Interviewer: How does a small protein grip a surface rich in alanine, with scattered larger hydrophobic side chains and backbone groups that need hydrogen bonds? That is the problem at this site on the Colicin D immunity protein domain-containing protein.

The target sequence is: MAAAWAAFDESLRMQNGFDEELYVSFKQSLQACTDAWATLDAIPRLGVNILVDVFAATEANADLYEGESADRVMEAAYELHNLIGECVALS

The starting minibinder, 87 residues long, is: PSKEFEKLAKDLRETGSESALENFLKEMEKEYPNAYKVLMKELKENPPTAKGSEKVLDAMVGELKDEDPDTENIVVPVIAPILPILS

Predicted starting complex, target first:
């Protein structure tokens, strides 16, 4: 998760466009955390430290783009926000 | 397992912090060097997916059973939540 987030975030910040492979890789690693944490009463601080910045960082990177590219980045920001909500808010 | 290993495992389980992980891995390298080597190798070779993390865990546990079969119950609950973060 940490490396996949860094690669996705850095790729956006370097203005390389929206890299779908990096985005999928990050979502897969986030899903792996969701699955691993599903039965836990407490989640690891290492994971929380990454997750708390994802929406704000992705939203900020959308400002580097225009038109359809900015729309794709914002769509990803909201999708990630929902997935993180599911990851940390378990029954 | 030593008292120090059990203490560091408990600290990592309760916090999941970077410093707790570093301390635990350092002690694991000292007390269970073969399981540690397998863990670090498989982390490098496997993707940060659910399947990749399961393969890493299974490989490490296989080696740990050879070194100290009673220690699995301490290590698995501590490492399993961390593995998908570590790639």

Designer: It has to compensate for the water it displaces, with close packing and polar partners. All structures and outcomes here are computed predictions, not laboratory measurements.

Interviewer: The opening round mutates the binder with Leu21→Phe/Ile85→Leu. What do those residues touch?

Designer: Leu21, in helix 2, rests on the target's Leu46. Ile85, in helix 5, packs against target Trp37, Pro44, Leu46 and Gly47 and shares a backbone hydrogen bond with Ala2. The variant is predicted to bind far more weakly than the start, and it has no reliable placement on the target. Altered shape around Leu46 may spoil the fit, but either mutation could be responsible.

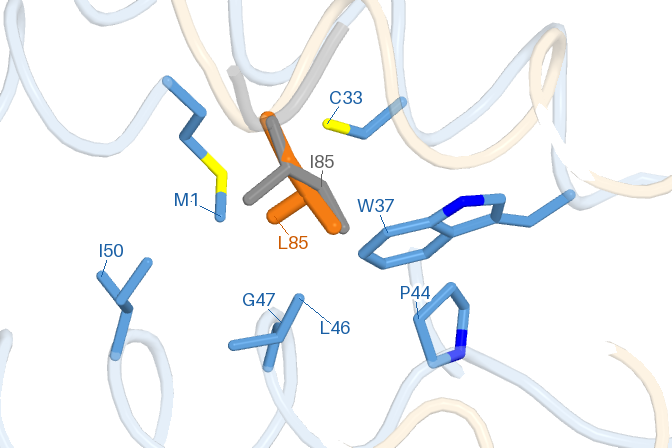
Ile85→Leu, with the old side chain gray, the new one orange, and target residues including Trp37, Pro44 and Leu46 blue. Each close-up shows one of several predicted models, with close polar atoms joined by dashes; the description keeps to bonds found in a majority of the models.

Interviewer: What about Pro84→Tyr?

Designer: This helix 5 proline lies against target Ala32 and Cys33, with a backbone hydrogen bond to Met1. Predicted binding is much weaker. No dependable complex emerges, perhaps because a large aromatic ring cannot fit where the compact proline sits.

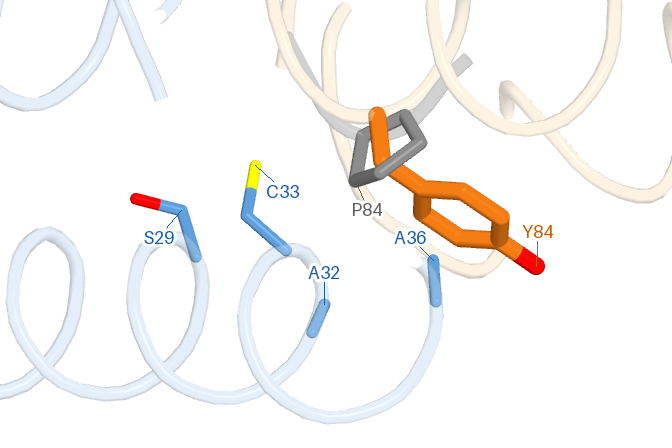
Pro84→Tyr beside target Ser29, Ala32, Cys33 and Ala36.

Interviewer: And Ser87→Leu, at the binder's C-terminus?

Designer: The serine's backbone hydrogen-bonds to those of target Met1 and Ala3. With leucine, the design is predicted to bind more tightly and becomes the best design so far. Leu87 only grazes those residues, while binder Pro48 gains a backbone hydrogen bond with target Ser29. The benefit may come from a shift in how the whole binder sits.

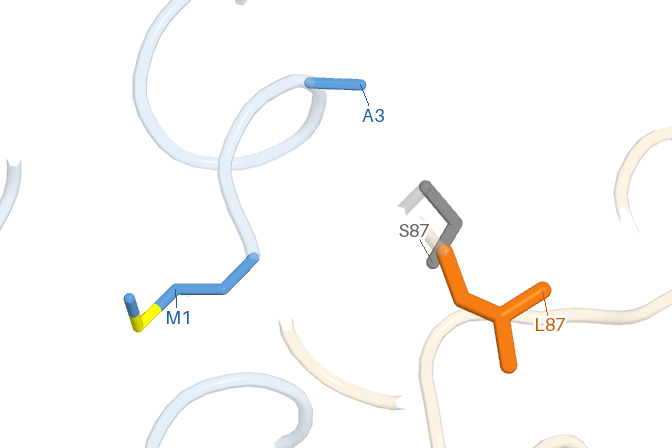
Ser87→Leu near target Met1 and Ala3.

Interviewer: With Leu87 in place, what does Thr71→Ala do?

Designer: Thr71, in helix 5, has no lasting contact with the target. Predicted binding is about the same, so threonine stays. Alanine makes no contact either, which suggests the hydroxyl matters little here.

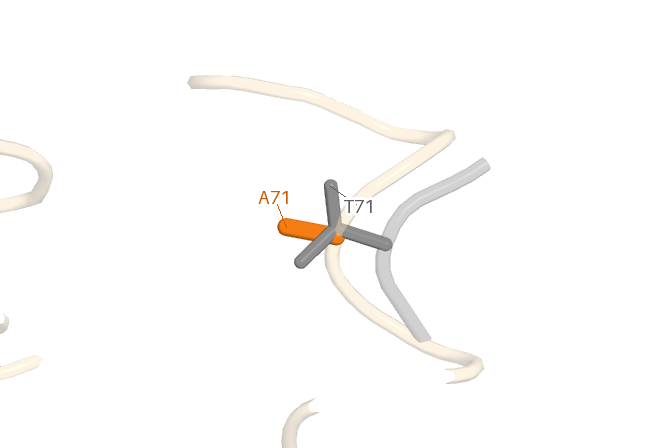
Thr71→Ala, with no target residue close enough to draw.

Interviewer: How does Leu21→Val/Ile79→Leu fare?

Designer: Leu21 leans on target Leu46, while Ile79, in helix 5, is off the interface. The pair is predicted to bind more tightly, and both mutations carry forward. Val21 just brushes Leu46 and Leu79 remains out of contact, but binder Ala50 settles back against target Ala32, and binder Pro81 picks up target Pro44. Repacking within the binder may explain this, though neither mutation can be credited alone.

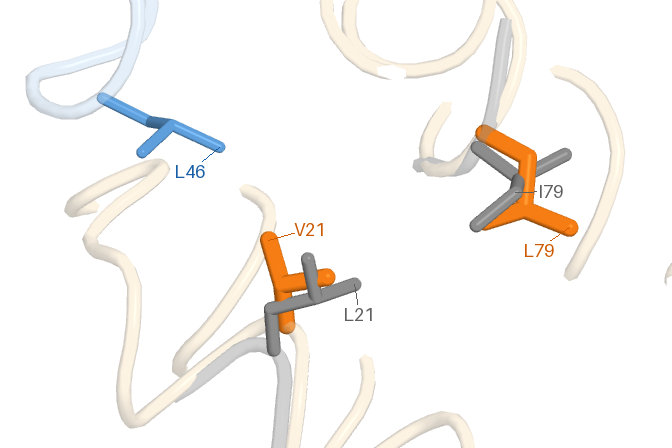
Leu21→Val/Ile79→Leu, shown with target Leu46.

Interviewer: What happens with Ala80→Met?

Designer: Ala80, in helix 5, lightly touches target Ala36. Predicted binding is essentially unchanged, and alanine is retained. Methionine skims both Ala36 and Leu40 on the target, probably burying too little surface to help.

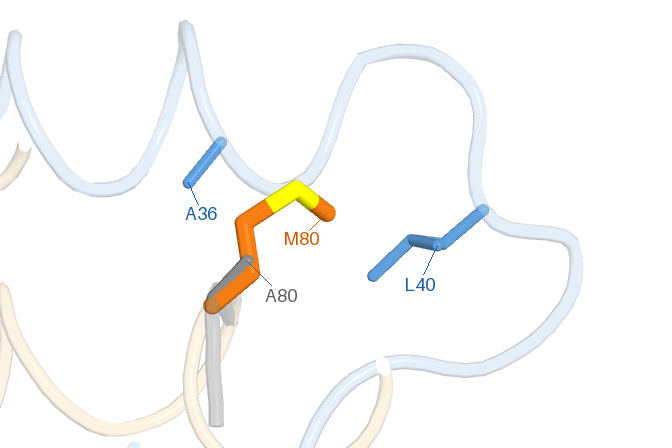
Ala80→Met near target Ala36 and Leu40.

Interviewer: And Val38→Ile?

Designer: Val38 sits in helix 3, with no regular partner on the target. The variant is predicted to bind about as well as the best design so far, and is not kept. Isoleucine does not engage the target either. Binder Pro81 loses its packing with target Pro44, so that contact alone seems not to be decisive.

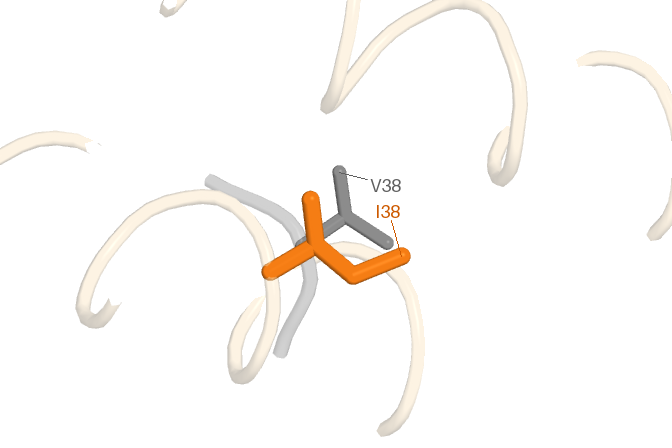
Val38→Ile, with no target residue in drawing range.

Interviewer: What does Ile85→Asp change?

Designer: Ile85 nestles among target Trp37, Pro44, Leu46 and Gly47, with backbone hydrogen bonds to Met1 and Ala2. Aspartate makes predicted binding far weaker, leaving the binder without a credible bound position. The likely reason is the cost of stripping water from a carboxylate in a hydrophobic pocket.

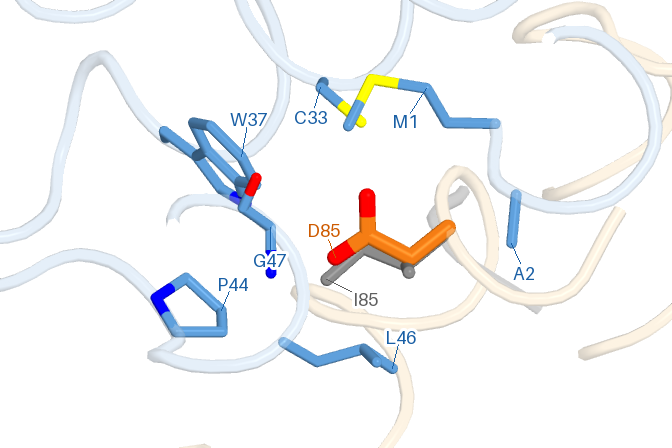
Ile85→Asp among target residues including Trp37, Pro44, Leu46 and Gly47.

Interviewer: How about Ser17→Ala?

Designer: This loop serine makes glancing contact with target Arg45 and Leu46. Predicted binding holds level, so serine stays. Alanine touches the same pair just as lightly, and binder Thr49 comes away from target Gln28 at no apparent net cost.

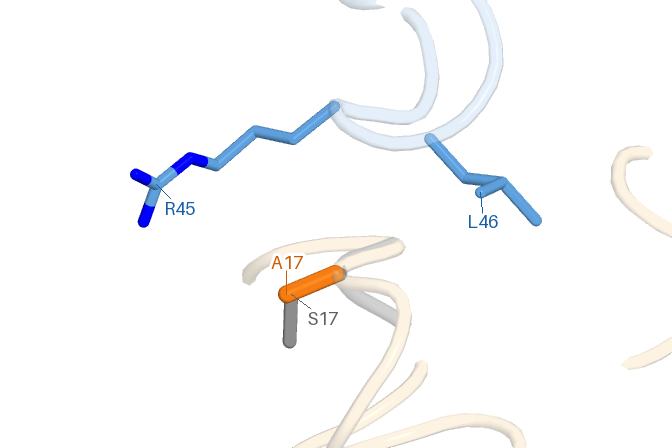
Ser17→Ala beside target Arg45 and Leu46.

Interviewer: What comes of Leu83→Ile?

Designer: Leu83 is in helix 5 and makes no persistent target contact. Predicted binding is stronger, and Ile83 joins the best design so far. It has no steady contact either, so the contacts do not explain the gain. Its branching might help position the neighboring interface residues.

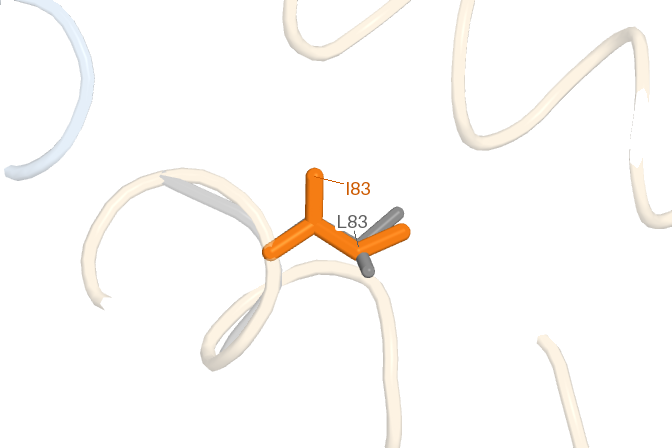
Leu83→Ile, with no target residue near enough to show.

Interviewer: And next door, Ile82→Ala?

Designer: Ile82 presses against target Pro44. The alanine variant is predicted to bind more weakly and is set aside. The contact disappears, presumably because a methyl group is too short to reach the proline ring.

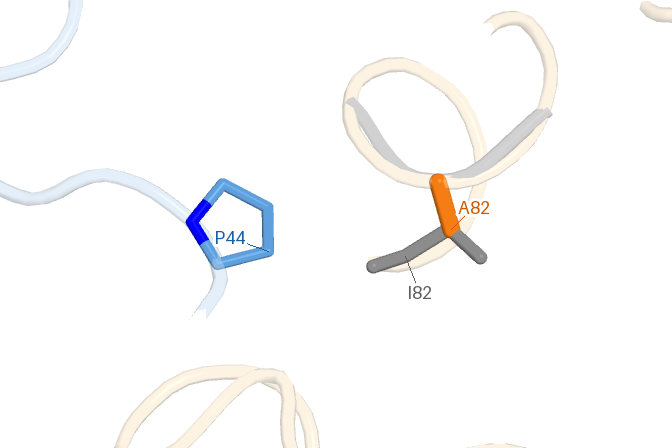
Ile82→Ala opposite target Pro44.

Interviewer: What about Pro48→Thr/Ala50→Leu?

Designer: Pro48, in a loop, has its backbone hydrogen bond with target Ser29, and Ala50, in helix 4, meets target Ala32. Together the mutations give weaker predicted binding, so neither is kept. Thr48 rests on Ser29 without that bond, and Leu50 lies against target Asp35 instead of Ala32. The lost bond or the greasy side chain beside a charge could be to blame; this round cannot separate them.

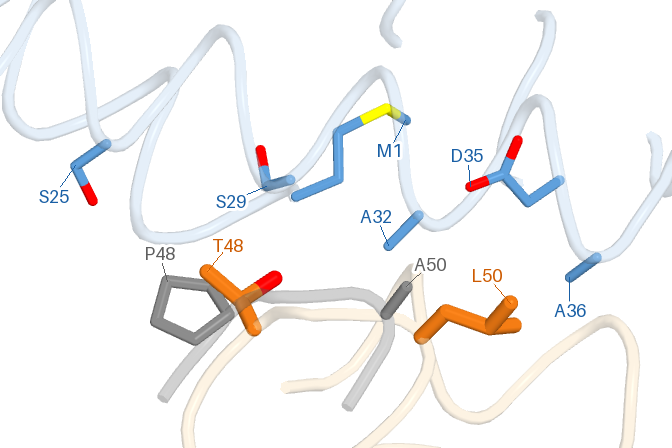
Pro48→Thr/Ala50→Leu with target residues including Ser29, Ala32 and Asp35.

Interviewer: How does Thr15→Ser turn out?

Designer: Thr15, in helix 1, bonds backbone to backbone with target Arg45. There is no appreciable change in predicted binding, and threonine remains. Serine preserves the hydrogen bond, which apparently has no need of threonine's methyl group.

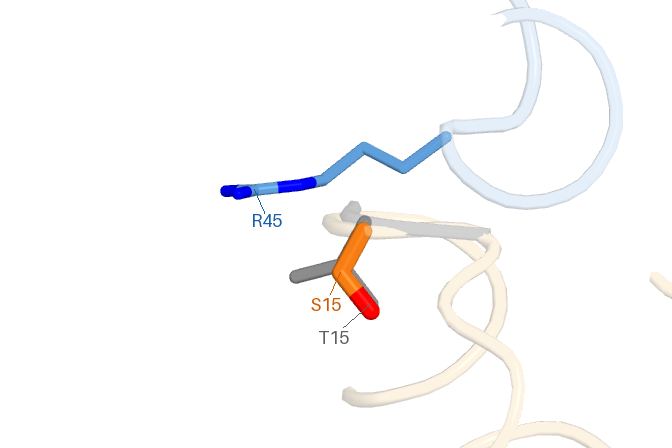
Thr15→Ser next to target Arg45.

Interviewer: What does Pro84→Ile do?

Designer: Pro84 still contacts target Ala32 and Cys33 and hydrogen-bonds to Met1. With isoleucine, the design is predicted to bind much more weakly, and its placement is too uncertain to read contacts from. Taken with the tyrosine result, this suggests that proline's compact ring or its backbone geometry matters more than hydrophobicity alone.

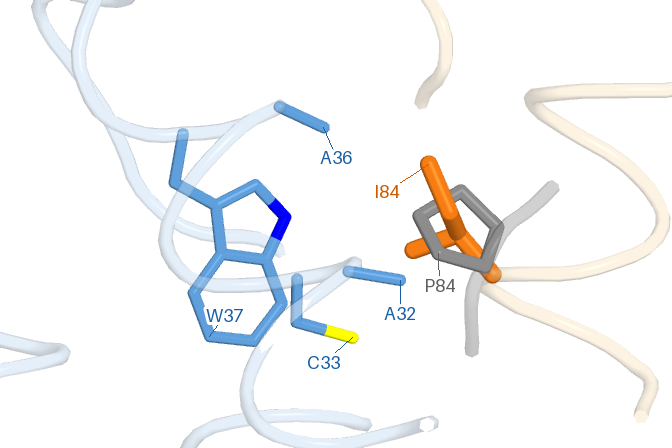
Pro84→Ile against target Ala32, Cys33, Ala36 and Trp37.

Interviewer: And Leu87→Lys?

Designer: Leu87 has only faint contact with target Met1 and Ala3. Predicted binding is far weaker with lysine, so leucine stays. Lys87 does form backbone hydrogen bonds with target Met1, Ala3 and Ala4, so the contacts do not account for the drop. Serine also makes such bonds yet trails leucine, hinting that a nonpolar side chain suits this end better.

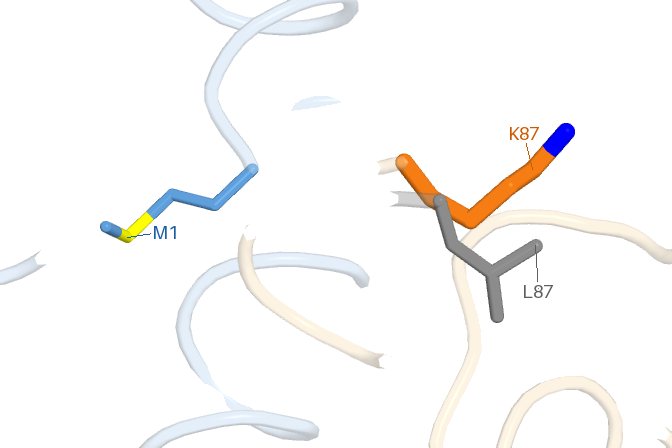
Leu87→Lys near target Met1.

Interviewer: What happens with Ile82→Trp?

Designer: Ile82's partner is again target Pro44. The tryptophan variant is predicted to bind far more weakly. Its ring reaches both Pro44 and Leu46, and binder Pro84 gains target Ala36. However, binder Thr15 loses its hydrogen bond to target Arg45, and binder Ile85 loses target Gly47. The extra bulk probably levers other parts of the interface out of place.

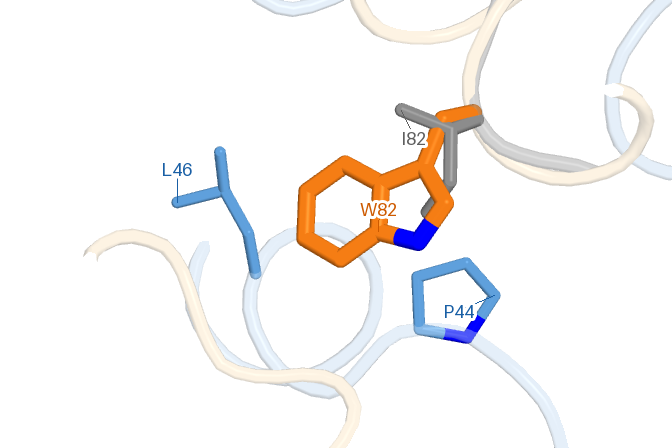
Ile82→Trp beside target Pro44 and Leu46.

Interviewer: Which design is best overall?

Designer: The one carrying Leu21→Val/Ile79→Leu/Leu83→Ile/Ser87→Leu. It is predicted to bind far more tightly than the start, with a confidently modelled interface.

Its sequence is: PSKEFEKLAKDLRETGSESAVENFLKEMEKEYPNAYKVLMKELKENPPTAKGSEKVLDAMVGELKDEDPDTENIVVPVLAPIIPILL

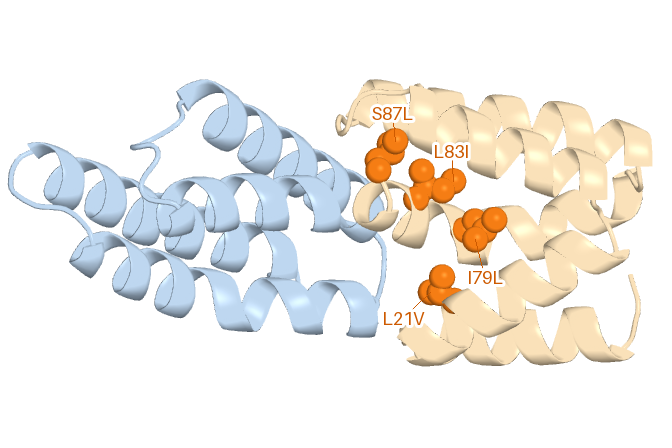
The final complex, with the target pale blue, the binder pale orange, and side chains that differ from the start as orange spheres.

Interviewer: So what does this target want from a binder?

Designer: The predictions favor a closely fitted hydrophobic end to helix 5. Ile85 fills the pocket formed by target Trp37, Pro44, Leu46 and Gly47, and a compact Pro84 sits over target Ala32 and Cys33. A medium-sized Ile82 meets target Pro44, while Pro81 lies against target Leu40 and Pro44 and hydrogen-bonds through its backbone to Trp37.

Around that core, backbone hydrogen bonds join binder Thr15 and Gly16 to the target's Arg45–Leu46 loop, binder Pro48 to target Ser29, and binder Pro84 and Ile85 to the target's N-terminus. The predictions also favor keeping Pro48 together with a small Ala50, and placing leucine at binder position 87. Conservative hydrophobic swaps just off the interface can help too.

In the binder, they argue against aspartate at 85, lysine at 87, bulkier replacements for Pro84, and either a tiny or a very large side chain at 82. Extra contacts at one position do not guarantee stronger predicted binding, so judge each mutation by how the whole interface fits.